A nanobody against a DUF424 protein, substitution by substitution

A phenylalanine stands out at this binding site, presenting its ring from a helix beside a surface built mostly of strands. It belongs to the target, a DUF424 domain-containing protein from Thermoprotei, and the binder is a nanobody. All structures and binding outcomes here are computed predictions, and none comes from an experiment.

Target sequence: MVSSKREGKLYLKVMEVDDGTGIKTVIAICDAELLGKTFREGDKVLAINEEFFKGDLVDTDEVMPYLERAYTALIVGERAVSLALELGLIHPDAIFKISGIPYAQIVRM

Starting nanobody: QLQLVESGGGLVQAGGSMRLSCAASRNVVGYVVGWHRQAPGKQRELVAKIYVGRTDYADSVKGRFTISRDNTKNTVYLQMNSLKVEDTAVYYCAAYDPLLDKTYWGQGTQVTVSS

The two are predicted to dock like this:
């Protein structure tokens, strides 16, 4: 039985932009429990603002096709980053951390 | 790491038009990219910003200025029409990383509107 609505889930925000060569998908993904939080490490800040990250609450399987097709993805949290790693979409050296929270960005060329 | 270079500024007659360019060293689609301006003796003010497909403008420029982008060139533009003497300022391109709460700035380009 699923324990709570947010446990083990991700927020997925899907946005579209027309860059003159077609419509591109821009996504923001975070582990659901991180939404609205700010983490600080010295003068560095990691901010998971609702304006930029509050999308649909989804399971990992729902995120996979969007990650694979995204033109740009902002990815925050252990679950979100681990998924992108498993799919081969980011290199481990492109993962950064602030206050122990991993994050990464995909930019398709 | 992110570098921004503005171009397109110069001298223009009131009522004229000018297009500014902000060339980024990499893709900035995930950033809030904006134009700010600073007139002599005044505080820097936001003029226009673009995030993904959304745009927003200062009231003083609505209907006269248009922000746009070409992601194939990593470039954001500010089309300025119906220019007024009060638009005279140094115009700065800025890219705000919403995840890291960090802003990258260009060096600025001078726009001078003569009557």

Numbering runs sequentially along each chain and follows no antibody scheme. The phenylalanine is target F52, and all three binding loops of the nanobody meet it, through V32 in CDR1, Y51 in CDR2 and P98 in CDR3. Each mutant is built on and compared with the baseline, the best design so far, which is initially the starting nanobody.

The first mutant combines Y to W at position 31 in CDR1 with R to H at position 54 in CDR2. Binder Y31 has no lasting contact with the target, while R54 lies near target K13, another positive charge. The pair is expected to hurt. The mutant cannot be placed reliably on the target, so it is unclear which substitution is responsible, but any relief of charge repulsion is evidently not enough.

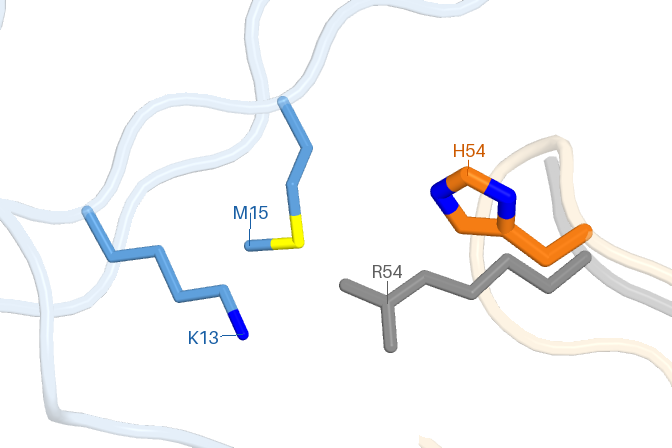
R to H at binder position 54, with the old side chain in gray, the new one in orange, and target K13 and M15 in blue. Only one of the repeated predictions is pictured each time, with dashes for its possible hydrogen bonds; a bond that most other predictions lack is treated as absent in the text.

Next comes Y to R at position 51, where the binder's tyrosine rests against target M15 and F52. Predicted affinity decreases sharply, and no convincing bound arrangement emerges. Methionine and phenylalanine make good partners for an aromatic ring, and a flexible, charged arginine probably cannot replace that packing.

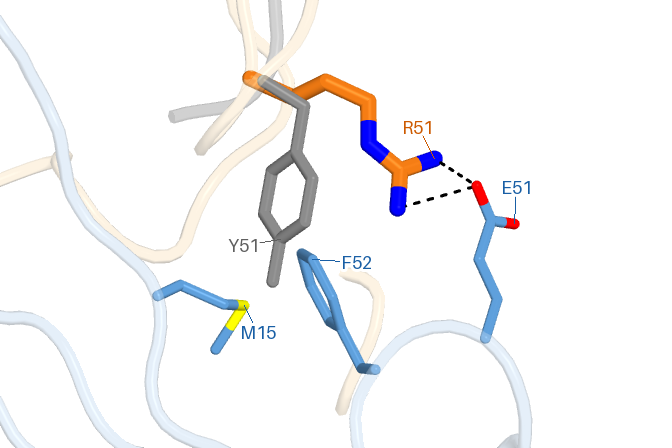
Y to R at binder position 51, with target M15, E51 and F52.

In CDR1, V to T at position 29 alters a residue that touches target V26 and Y71. The substitution is predicted to be tolerated, with no clear gain, and the baseline keeps valine. Threonine retains the contact with Y71 but loses V26. Its branched shape is nearly that of valine, which may be why the added hydroxyl matters little.

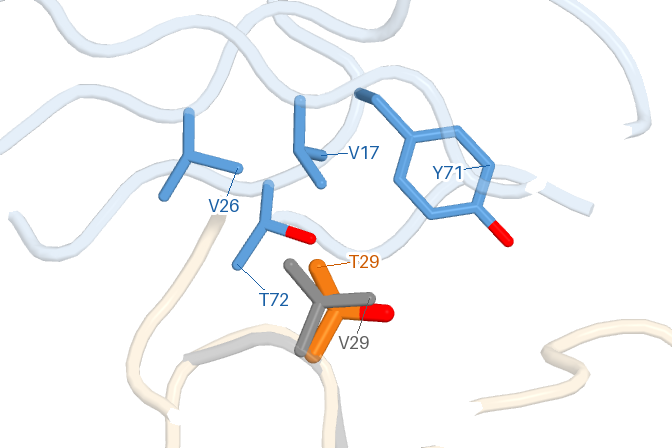
V to T at binder position 29, with target V17, V26, Y71 and T72.

Another mutant pairs Y to L at position 51 with P to L at position 98. Both original residues lie against target F52, and the tyrosine also meets target M15. Together the substitutions are predicted to be very damaging, leaving the binding geometry uncertain. Hydrophobic character alone seems insufficient around F52, perhaps because leucine offers neither a flat ring nor proline's rigidity, though the two effects cannot be separated.

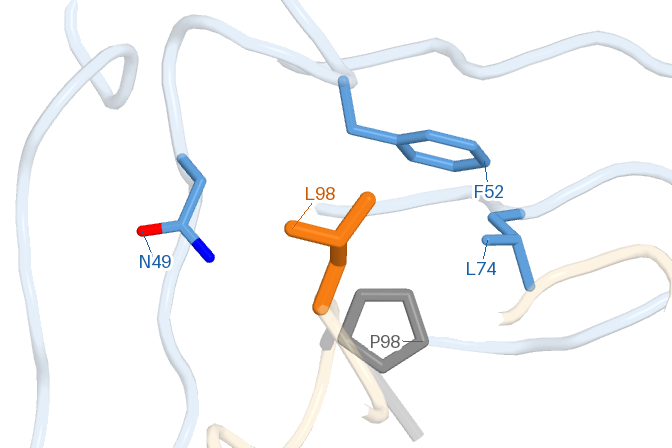
P to L at binder position 98, with target N49, F52 and L74.

Y to R at position 51 now appears alongside L to I at position 99 in CDR3. While the tyrosine meets target M15 and F52, binder L99 nestles among target L46, F53, V76 and Y103, and its backbone hydrogen bonds to that of target A47. This combination is expected to hurt badly, and it yields no dependable model of the complex. Since the arginine alone already carries a large penalty, little can be learned about isoleucine.

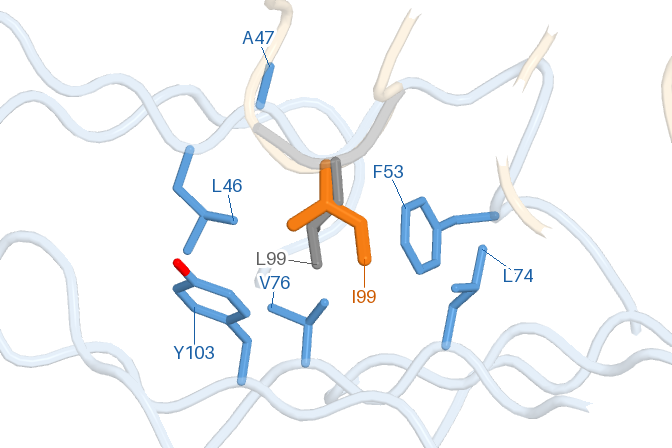
L to I at binder position 99, with target L46, A47, F53, L74, V76 and Y103.

L to A at position 99 shortens that same leucine within its cluster of nonpolar target residues. The result is a large decrease in predicted affinity, with no well-defined docking. Alanine can still make a backbone hydrogen bond, so the likely cause is the loss of the side chain that fills this hydrophobic pocket.

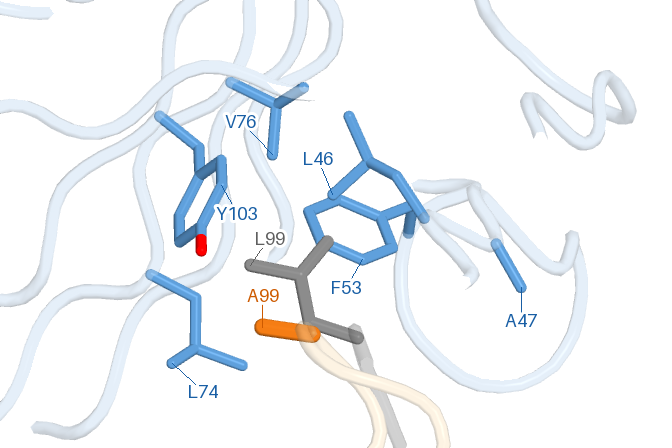
L to A at binder position 99, overlaid on the baseline's pose, with target L46, A47, F53, L74, V76 and Y103.

Two glycines change together in G to R at position 30 and G to P at position 53. Binder G30, in CDR1, only grazes target T72 and L74, and G53, in CDR2, brushes target E16 and V17. The mutant is predicted to be severely damaging, and its contacts cannot be assigned. Arginine may bring charge onto a largely nonpolar surface, proline may distort CDR2, or both may happen.

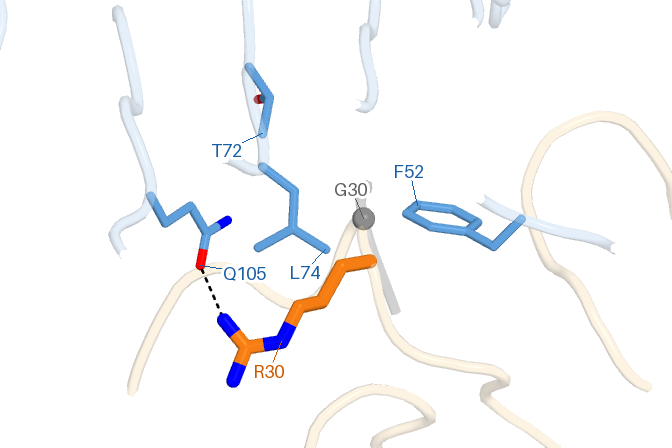
G to R at binder position 30, with target F52, T72, L74 and Q105.

N to W at position 27 comes with P to M at position 98. Binder N27, in CDR1, hydrogen bonds to target Y71 and leans on V107, while the proline meets target F52. Predicted affinity decreases steeply, and the nanobody finds no clear seat. Replacing a small polar group with a bulky ring could be costly, as could loosening CDR3, but neither is tested alone.

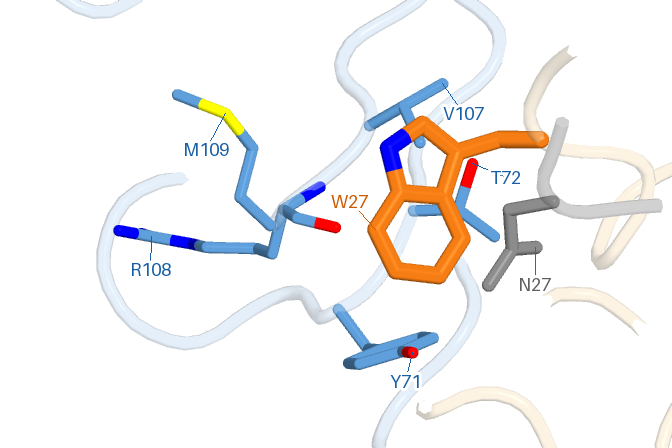
N to W at binder position 27, with target Y71, T72 and V107 among the residues drawn.

V to I at position 28 adds a carbon to a CDR1 residue with no consistent target contact. Predicted affinity is essentially unchanged, and the substitution is not kept. Isoleucine also stays clear of the target, which probably explains the indifference. Elsewhere, binder R54 is no longer close to target K13, without evident benefit.

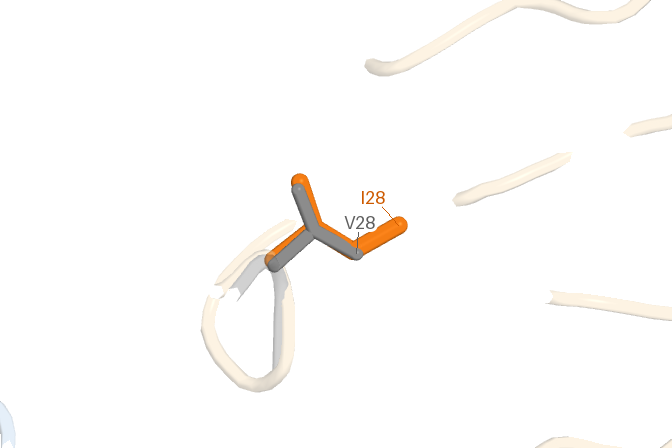
V to I at binder position 28, with no target residue near enough to draw.

The next mutant carries G to S at position 53 and D to E at position 101. The glycine lightly touches target E16 and V17, and the aspartate, in CDR3, rests on target V45. This pair is expected to help greatly, and it becomes the baseline. Binder S53 hydrogen bonds to the backbone of target E16, and the longer E101 reaches target A47 as well as V45. Binder L99 also gains target L74, and R54 no longer sits near target K13. Better anchoring of two loops is a plausible explanation, although neither substitution can be credited separately.

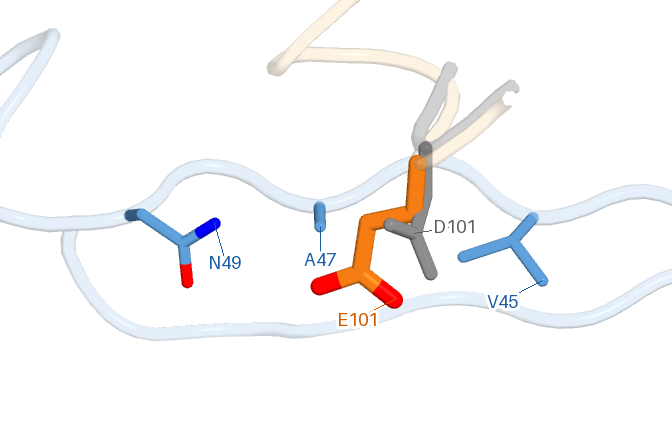
D to E at binder position 101, with target V45, A47 and N49.

On this baseline, G to L at position 30 is combined with L to F at position 100. The glycine now has no stable contact, and L100, in CDR3, lies against target Y103. The combination is predicted to be highly damaging. Binder L30 reaches target T72, F100 spreads over target L46, I98 and Y103, and the P98 backbone gains a hydrogen bond to target N49. However, binder L99 loses target V76 and Y103, and N27 loses its bond to target Y71. The larger ring may be pushing L99 out of place, though the substitution at position 30 could contribute. New contacts can come at the expense of more valuable ones.

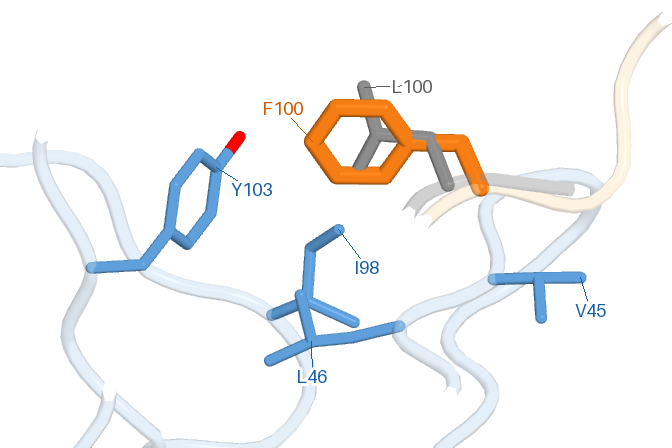
L to F at binder position 100, with target V45, L46, I98 and Y103.

Y to W at position 51 is paired with E to Y at position 101. The original tyrosine contacts target M15 and F52, and the glutamate contacts target V45 and A47. A large decrease in predicted affinity follows, with no trustworthy bound structure. Both replacements are bulkier, so crowding at either site is possible.

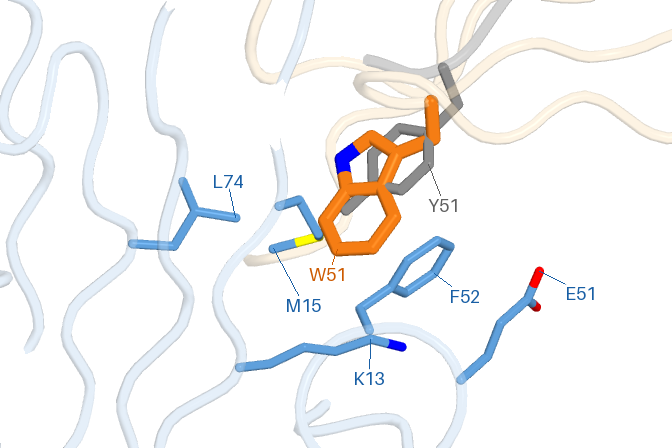
Y to W at binder position 51, with target K13, M15, E51, F52 and L74.

R to K at position 54 changes a CDR2 residue that makes no persistent contact in this baseline. Lysine is predicted to be tolerated but brings no advantage, so arginine stays. The new side chain keeps the positive charge and likewise leaves the target alone, so the interface presumably changes little.

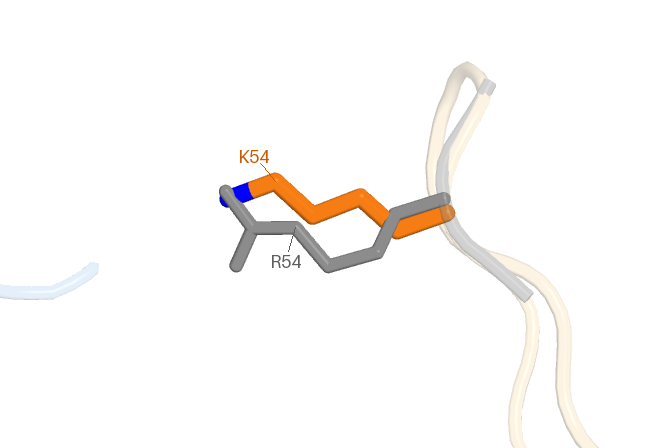
R to K at binder position 54, with no target residue within drawing range.

L to Y at position 100 replaces only the leucine that touches target Y103. It is expected to hurt considerably, and the complex is too uncertain to show new contacts. Taken with the earlier phenylalanine mutant, this suggests that an aromatic ring fits poorly next to binder L99.

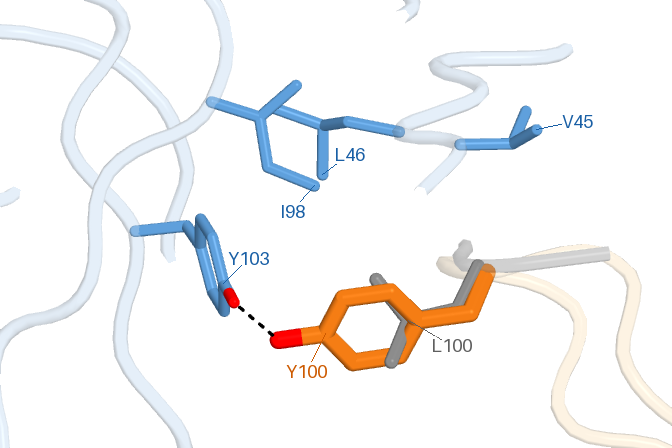
L to Y at binder position 100, with target V45, L46, I98 and Y103.

With V to H at position 29, a ring replaces the valine that currently rests on target V26. Predicted affinity decreases markedly. Histidine touches target V26, Y71 and T72, but binder N27 loses its hydrogen bond to target Y71 and L99 loses target L74. Because threonine is tolerated here, size and shape are likelier problems than polarity alone, with the ring perhaps shifting how the nanobody sits.

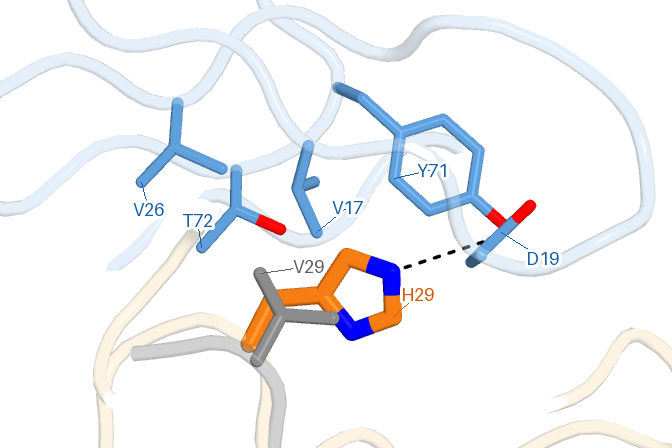
V to H at binder position 29, with target V17, D19, V26, Y71 and T72.

G to F at position 30 places a ring where the glycine has no regular target contact. The substitution is predicted to be advantageous and joins the baseline. Binder F30 lies across target I27, T72, A73 and L74. Its neighbors adjust, with N27 hydrogen bonding to target Q105 instead of Y71, V29 gaining target T72, and V52 gaining target V17. Meanwhile, binder V32 loses target F52 and Y51 loses target M15. Covering this mostly nonpolar strand surface probably outweighs those losses. The earlier arginine and leucine at position 30 each came with a second substitution, so those mutants never established a need for glycine.

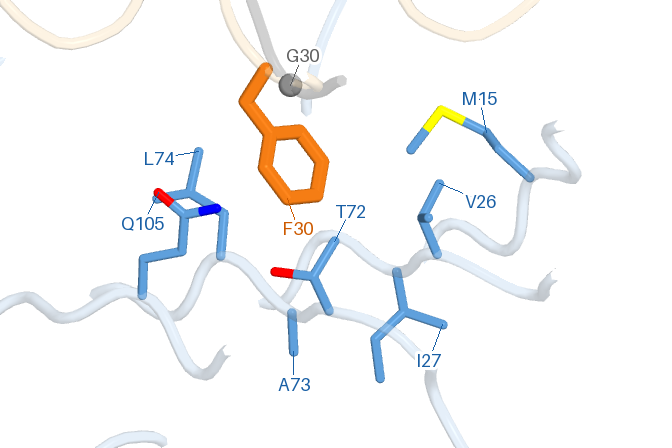
G to F at binder position 30, with target I27, T72, A73, L74 and Q105 among the residues drawn.

V to A at position 52 is combined with P to A at position 98. The valine, in CDR2, sits against target M15 and V17, and the proline against target F52. Predicted affinity decreases, and the baseline stands. Binder A52 only skims M15 and V17, while A98 makes a backbone hydrogen bond to target N49 but no longer presses on F52. Lost nonpolar packing at one or both sites likely costs more than that bond returns.

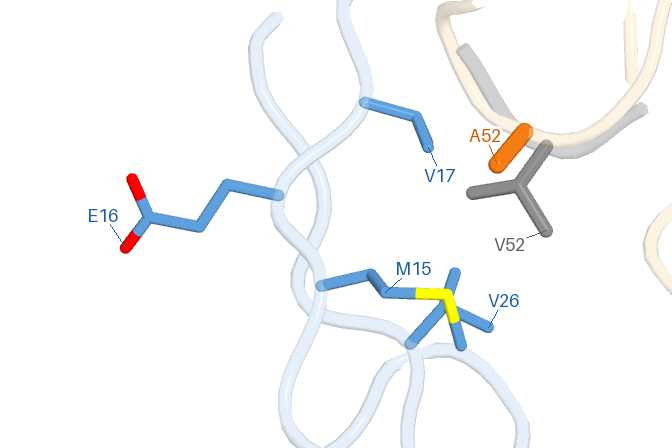
V to A at binder position 52, with target M15, E16, V17 and V26.

The best design overall carries G to F at position 30, G to S at position 53 and D to E at position 101. Its predicted binding is far better than that of the starting nanobody, and its interface is modelled with confidence.

Final nanobody: QLQLVESGGGLVQAGGSMRLSCAASRNVVFYVVGWHRQAPGKQRELVAKIYVSRTDYADSVKGRFTISRDNTKNTVYLQMNSLKVEDTAVYYCAAYDPLLEKTYWGQGTQVTVSS

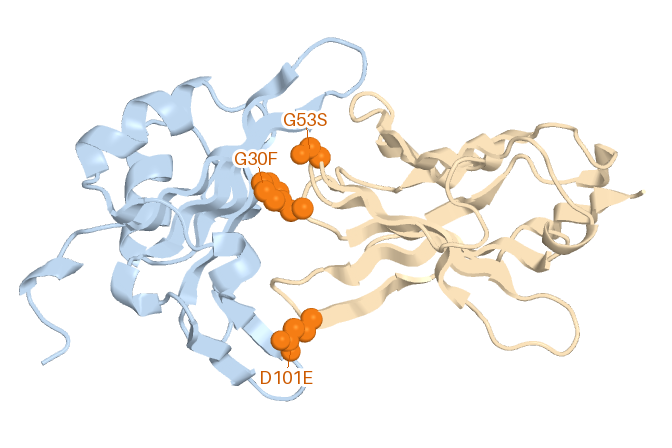
The final complex, with the target in pale blue, the binder in pale orange, and side chains that differ from the start as orange spheres.

The predictions favor a binder that fits this target's nonpolar patches closely. Binder L99 should fill the pocket formed by target L46, F53, L74, V76 and Y103 while pairing with the backbone of A47. Tyrosine at position 51 and, less certainly, proline at 98 suit target F52, and phenylalanine at 30 suits the strands around target I27 and L74. A small branched residue is preferred at 29 and leucine at 100, with weaker evidence for keeping N27 and V52. Serine at 53 and glutamate at 101 are favored as a pair, while positions 28 and 54 accept conservative substitutions without gain.

The predictions argue against arginine at binder position 51, alanine at 99, histidine at 29 and aromatic rings at 100. Added bulk is expected to help where it covers unused nonpolar surface and leaves L99 fully seated.